Q: The target is a GyrI-like domain-containing protein from Methanobrevibacter.

Target sequence: MDMEIKEKIIPENLVALLEYSGDGLNNTLFELFEWAKESKVKIQGAPFSVFKNFNSEKEVHYCGVSIRGDDLKVPDCISIKSFSKHLVLSSIHVGSHDSAYKTYDEIVEYAGENNYTVLDTSYLVFFNNPLYTDKDHLISDVQVNVLKD

Starting minibinder sequence: QEELSEEQVKELLKEFEGEDEAYKKQFLAQVKEAREKGLSVEEIVEKLKVAFFFSEAQSEAIRKYLKEQ

Folding the sequences together gives this model.
Amino acid sequence: MDMEIKEKIIPENLVALLEYSGDGLNNTLFELFEWAKESKVKIQGAPFSVFKNFNSEKEVHYCGVSIRGDDLKVPDCISIKSFSKHLVLSSIHVGSHDSAYKTYDEIVEYAGENNYTVLDTSYLVFFNNPLYTDKDHLISDVQVNVLKD
Amino acid sequence: QEELSEEQVKELLKEFEGEDEAYKKQFLAQVKEAREKGLSVEEIVEKLKVAFFFSEAQSEAIRKYLKEQ
């Protein structure tokens, strides 16, 4: 299966972030969506994980959603941040998130061959819901933040 | 026995960047399964919204298409 790597411009967006570690993603994703439902916060698009160093097992991870609203009242565990417009190299990963590092590594190799500077922030955007999808059928977009050289 | 074609799915899902064949296949499979179970259009839309994180705009587009079938 040939990988297709695409350049995408991600517009400025407001995000709600909730920290997780280890295998806590599914519980964290559930909590984030329950908060949005109970607070009547409007979610814009697919949820994601944010990684400071994609391959680091020791880094704290965040689960996030793009939202609309201002003056939101949030629990202490949820952070509201504004993400600036940014450029990513993107490739679709099919299967377990545990194997997403392979897709990440291929994107980084592509970036080196095509005059991009790889930044340390990456995203795993969930196109289907990990709470309701077998690992082999998960579909995610691996997005690596870059600058064009 | 009205099934969504891949072209019809592509048209409905134009708002989804990064669409690929695996995504479309899983979407079509869930619609087919839900129809075989006798779910209403509204039940199918809600199921897909949860399974694929559809926005309200995307859900409305899918609802409209399913009702026209």

A: All structures and outcomes here are computed rather than measured, with each effect drawn from a comparison of predicted interfaces.

Q: Is the binder mutant with G18A and A22I an upgrade over the starting design?

A: No, it's predicted to be a sideways move. The substitutions add a methyl group in a loop and a larger, branched side chain in helix 2. The binder has no reliable placement on the target before or after, so there are no contacts to compare. The starting design remains the template, the best design so far and the basis for the next mutant.

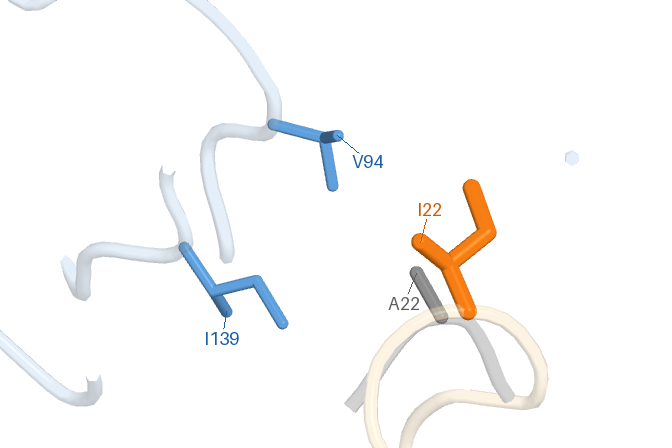
A22I is shown with the old side chain in gray, the new one in orange, and target Val94 and Ile139 in blue. In every panel, a dashed line is a polar contact in that particular model; only those that persist from model to model count as bonds in the text.

Q: Does V50I render the binder less effective at binding the target?

A: No, it's predicted to be about equally effective. Isoleucine lengthens this helix 3 side chain by one carbon, but where the binder sits is still uncertain. The template keeps Val50.

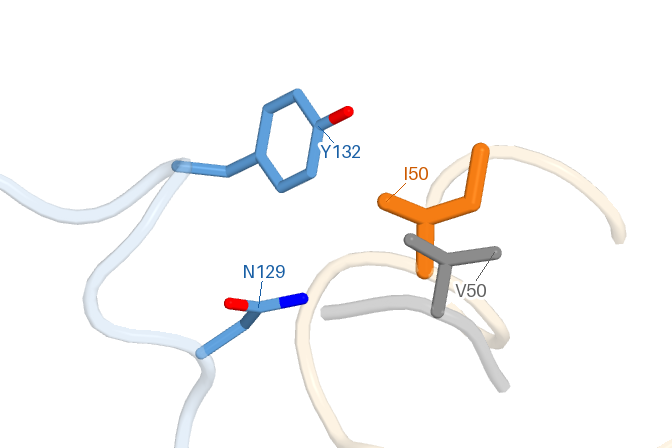
V50I is shown with target Asn129 and Tyr132.

Q: What consequence does V50L have for binding?

A: Essentially none is predicted. Leucine moves the branch point farther from the backbone, and this shape also leaves the binder without a settled position. Val50 stays.

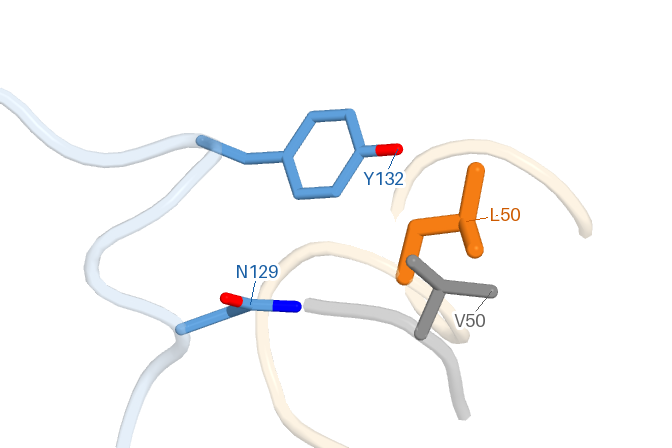
V50L appears beside target Asn129 and Tyr132.

Q: Would A51L tighten or loosen the grip on the target?

A: Tighten it, according to the prediction. The previously unplaced binder now has a well-defined pose, with a hydrogen bond between the backbones of its Leu51, in helix 3, and target Asn129. That bond doesn't use the side chain, so leucine may help indirectly, perhaps by steadying this part of the binder. This mutant becomes the template.

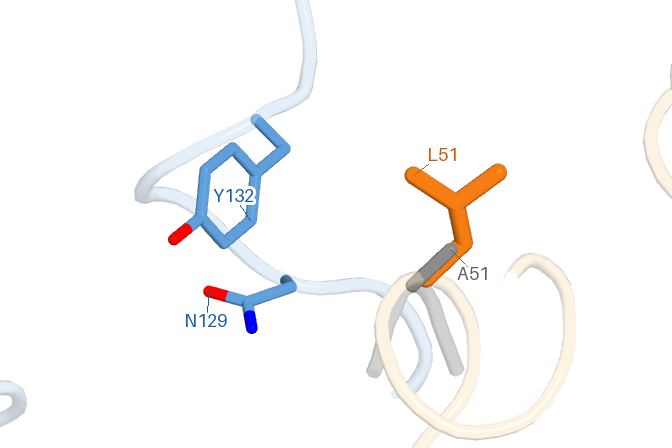
A51L is drawn with target Asn129 and Tyr132.

Q: Is Q26M an upgrade over the template?

A: No, it's a large predicted downgrade. Binder Gln26, in helix 2, hydrogen-bonds to target Asn128 and the backbone of His137, and rests against His137 and Ile139. Methionine has a similar reach but no amide, and losing those bonds probably explains why the pose becomes uncertain. Gln26 stays.

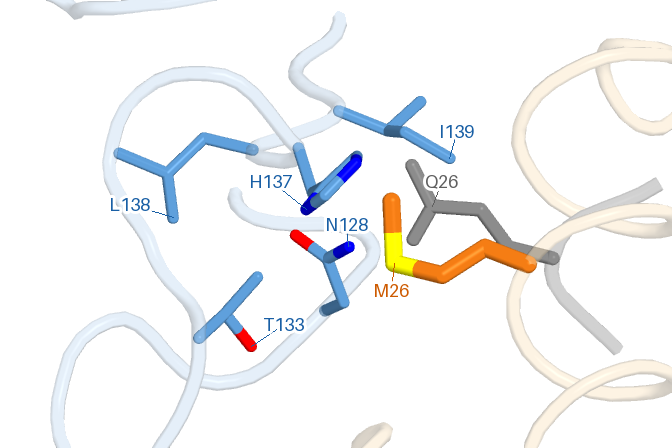
Q26M is overlaid on the template's pose, near target Asn128, His137 and Ile139.

Q: Does F53R make the binder less effective?

A: Yes, far less effective in the prediction. Binder Phe53 reaches from a loop to nestle among target Phe33, Pro47, Phe126, Asn128, Asn129 and Pro130. The aromatic rings and prolines there likely suit a phenyl ring much better than a charged arginine. The mutant cannot be placed reliably and is set aside.

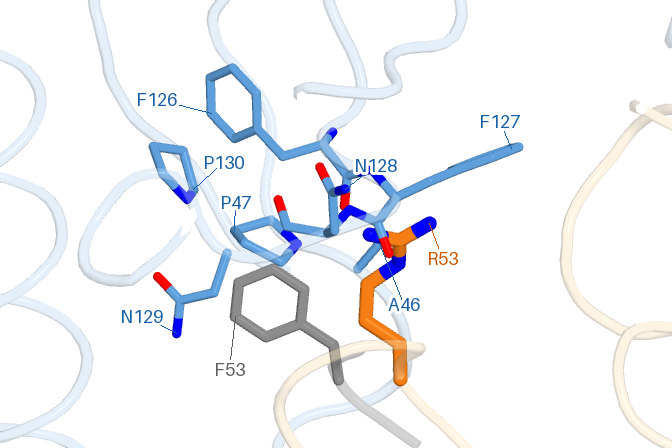
F53R is overlaid on the template's pose, near target Pro47, Phe126, Asn128 and Pro130.

Q: What consequence do E21Q and V50T together have for binding?

A: Predicted binding is about unchanged. Binder position 21, in helix 2, makes no lasting target contact as either residue. Thr50, close to valine in shape, keeps both the backbone hydrogen bond to target Asn129 and the contact with Tyr132. Neither substitution is carried forward.

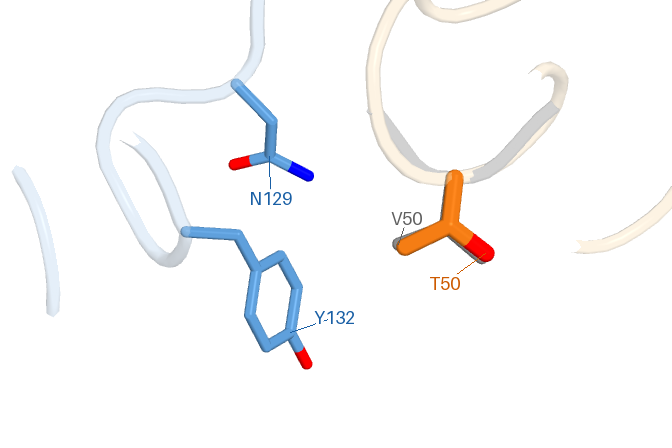
V50T is shown beside target Asn129 and Tyr132.

Q: Would F53N tighten or loosen the grip?

A: It's expected to loosen it greatly. Asparagine is small and polar, and presumably cannot replace the ring's broad contact with target Phe33, Pro47, Phe126 and Pro130. The binder loses its defined pose, and the template keeps Phe53.

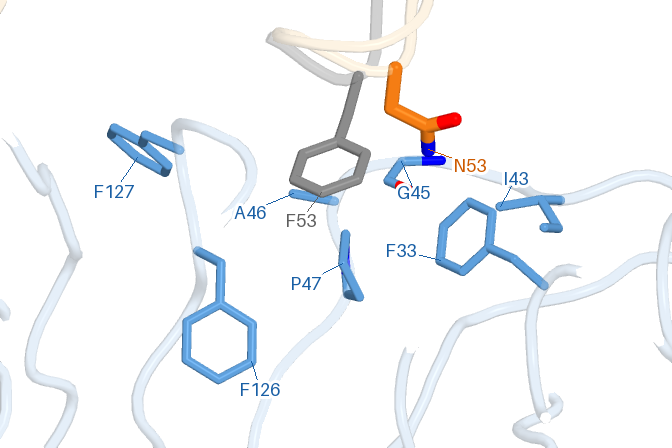
F53N is laid onto the template's pose, near target Phe33, Pro47 and Phe126.

Q: Is V50A with L51Q an upgrade?

A: No, the predicted downgrade is large. In the template, binder Val50 and Leu51 both make backbone hydrogen bonds with target Asn129, and Val50 touches Tyr132. The mutant has no dependable placement. Both substitutions reduce the hydrophobic character of helix 3, which may matter, but their effects can't be separated. Both are dropped.

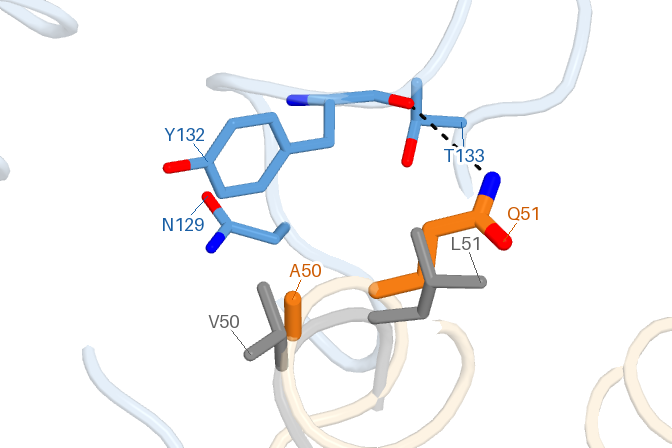
V50A and L51Q appear with target Asn129, Tyr132 and Thr133.

Q: Does D20H render the binder less effective?

A: No, it's predicted to be more effective. This binder loop residue lies against target Ile92 before and after. A mostly neutral histidine ring is plausibly a better neighbor for that hydrophobic side chain than a charged aspartate. His20 joins Leu51 in the template.

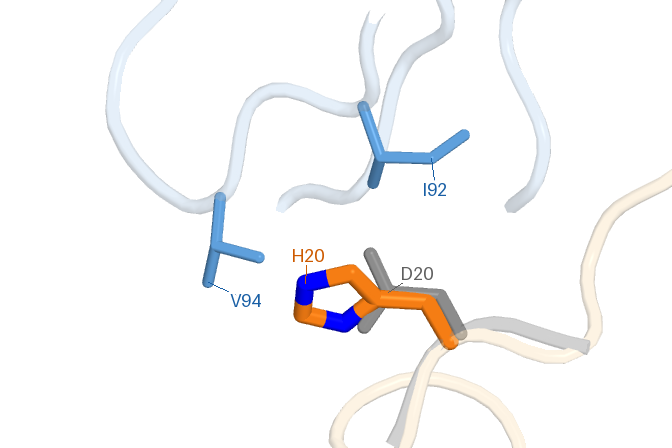
D20H is shown with target Ile92 and Val94.

Q: What does L51G do to binding?

A: Predicted binding becomes weaker. The backbone hydrogen bond with target Asn129 survives, so the contacts don't explain the loss. Glycine is flexible and has no side chain to pack, which may make helix 3 less stable. Leu51 stays.

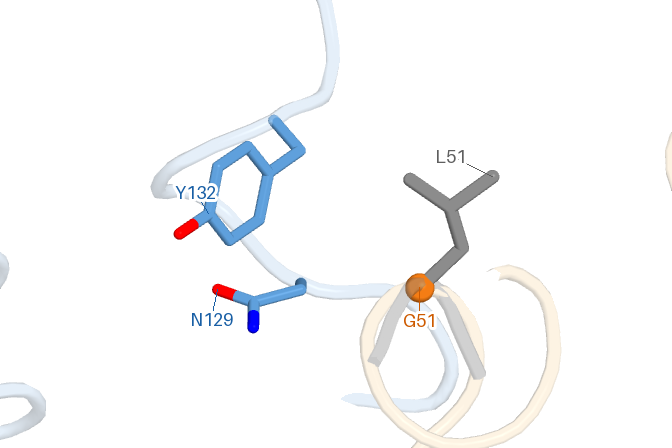
L51G is drawn beside target Asn129 and Tyr132.

Q: Would F52L tighten or loosen the binder's hold?

A: Loosen it sharply, by the prediction. Leucine at this helix 3 position still touches target Asn128, as phenylalanine does, but binder Gln26 no longer rests against target His137. The larger ring may help shape the neighboring interface. The template keeps Phe52.

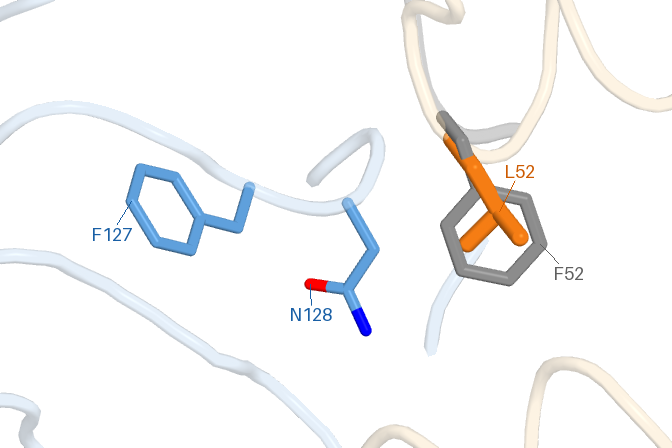
F52L appears with target Phe127 and Asn128.

Q: Is V50S an upgrade over the template?

A: No, it's a predicted downgrade. Serine keeps the backbone hydrogen bond to target Asn129 but loses valine's contact with target Tyr132. Threonine also has a hydroxyl and preserves that contact, so serine's smaller size is a likelier cause than its polarity. Val50 stays.

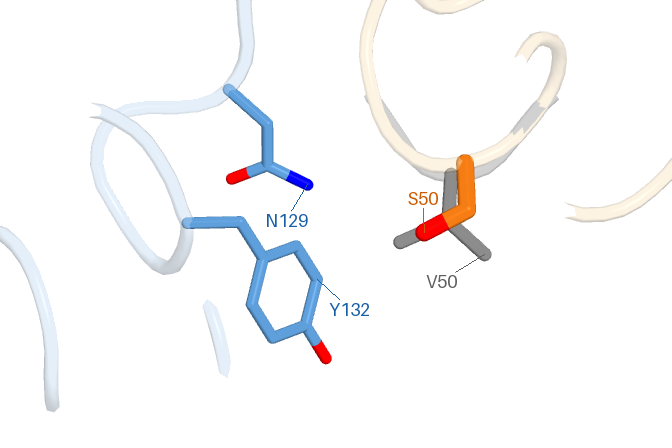
V50S is shown with target Asn129 and Tyr132.

Q: Does F53I leave the binder less effective?

A: Yes, predicted binding is far weaker, and the pose becomes uncertain. Isoleucine is hydrophobic, so that property alone seems insufficient here. The site around target Phe33, Pro47 and Phe126 probably prefers the reach and flat face of binder Phe53, which is retained.

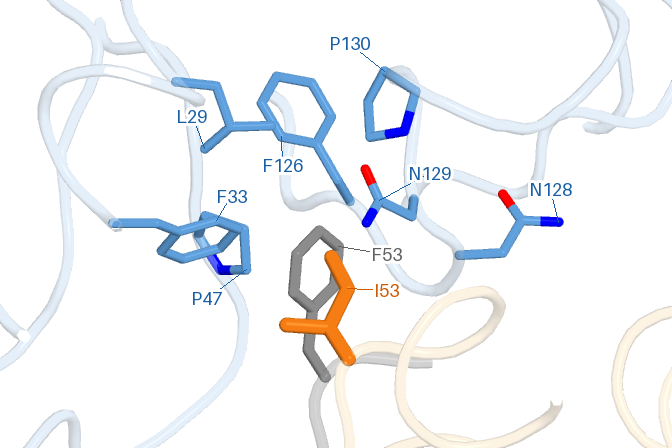
F53I is drawn with target Leu29, Phe33, Pro47, Phe126 and Pro130.

Q: What consequence does combining F16M and F53N have?

A: Modelled binding becomes much weaker. In the template, binder Phe16 in helix 1 touches target Phe127, while Phe53 occupies the site by target Phe33. The mutant has no reliable pose. F53N alone is very damaging in an earlier template and could account for this, so the effect of F16M is unknown. Neither is kept.

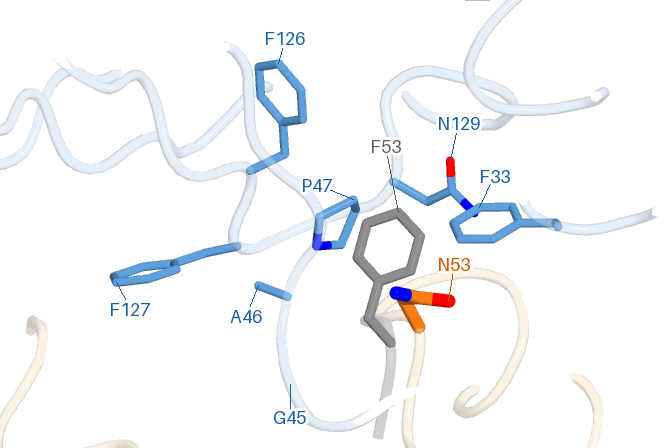
F53N appears with target Phe33, Pro47, Phe126 and Phe127.

Q: Would Y23M tighten or loosen the grip?

A: Likely neither, as the predictions are about level. Methionine at this helix 2 position meets target Phe127 and Ile139 just as tyrosine does, suggesting that the ring and hydroxyl are dispensable. The template is unchanged.

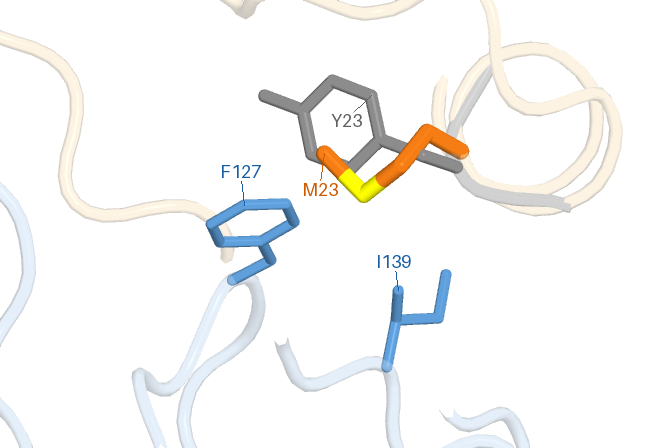
Y23M is shown beside target Phe127 and Ile139.

Q: Is F52S an upgrade for binding?

A: No, it's computed to be a steep downgrade. Binder Phe52 lies against target Asn128, whereas with serine the binder has no clear placement. Together with F52L, this suggests a need for aromatic bulk at this position. Phe52 stays.

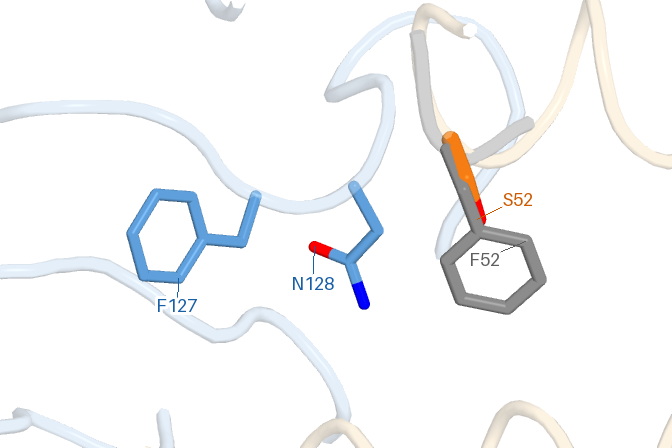
F52S is drawn with target Phe127 and Asn128.

Q: Does G18M render the binder less effective?

A: No, the prediction makes it more effective. Binder Gly18 only grazes target Phe127, while methionine reaches from the loop to lie against the ring, probably burying more hydrophobic surface. Binder Phe53 also gains a contact with target Ala46. Met18 enters the template.

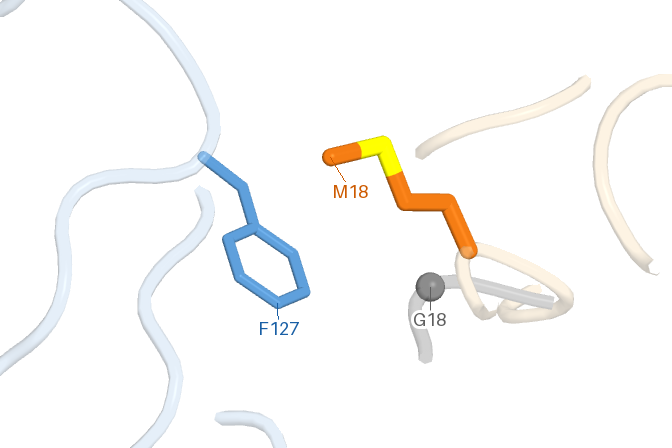
G18M appears beside target Phe127.

Q: What consequence do L4V and Y23V have for binding?

A: Predicted binding becomes stronger. Binder position 4, in helix 1, has no persistent target contact either way. Val23 keeps tyrosine's contact with target Ile139 and gives up the one with Phe127, while binder Ala22 now touches Ile139 too. A smaller residue may let helix 2 settle closer, but neither substitution appears alone, so the credit can't be assigned. Both are carried forward.

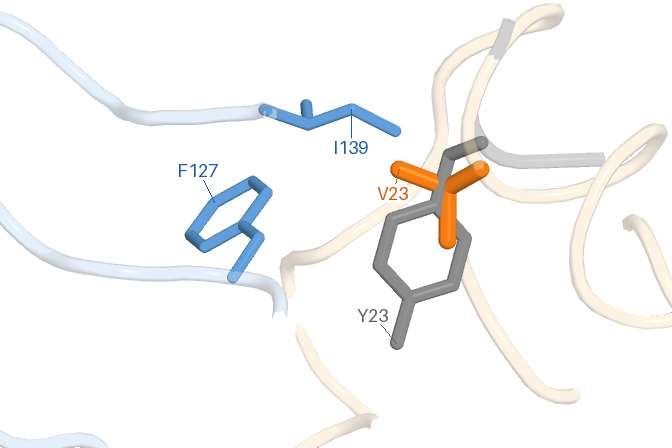
Y23V is shown with target Phe127 and Ile139.

Q: Which design is best overall?

A: That last mutant, which carries L4V, G18M, D20H, Y23V and A51L. It is predicted to bind far better than the starting design, with a confidently modelled interface.

Final sequence: QEEVSEEQVKELLKEFEMEHEAVKKQFLAQVKEAREKGLSVEEIVEKLKVLFFFSEAQSEAIRKYLKEQ

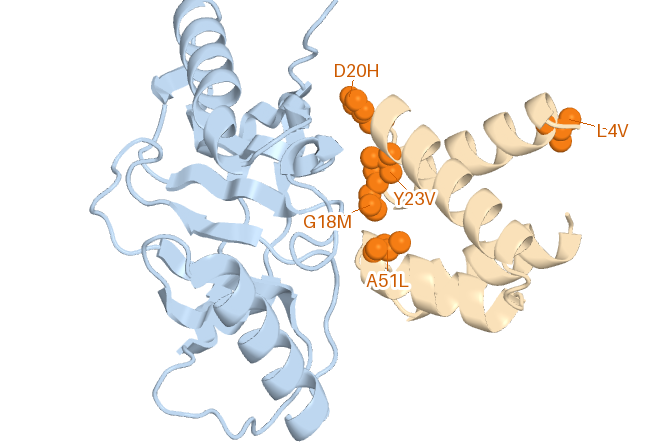
The whole final complex is shown with the target in pale blue, the binder in pale orange, and side chains that differ from the start as orange spheres.

Q: What does this target want from a binder?

A: The predictions favor phenylalanine at binder position 53, set among target Phe33, Pro47, Phe126 and Pro130, and another at 52, against target Asn128. They also favor Gln26, which hydrogen-bonds to target Asn128 and the His137 backbone. Binder positions 50 and 51 hold target Asn129 through backbone hydrogen bonds, yet their side chains matter: valine or the similarly shaped threonine at 50 reaches target Tyr132, and leucine does better than alanine or glycine at 51.

Across the remaining hydrophobic surface, the predictions favor binder Met18 against target Phe127 and His20 against target Ile92. Compact binder residues fit nearby, with Ala22 touching target Val94 and Ile139 and Val23 touching Ile139, although the evidence for valine comes paired with L4V.

They disfavor replacing either Phe52 or Phe53 with a nonaromatic residue, even a hydrophobic one, removing the amide at 26, and shrinking position 50 to serine or 51 to glycine.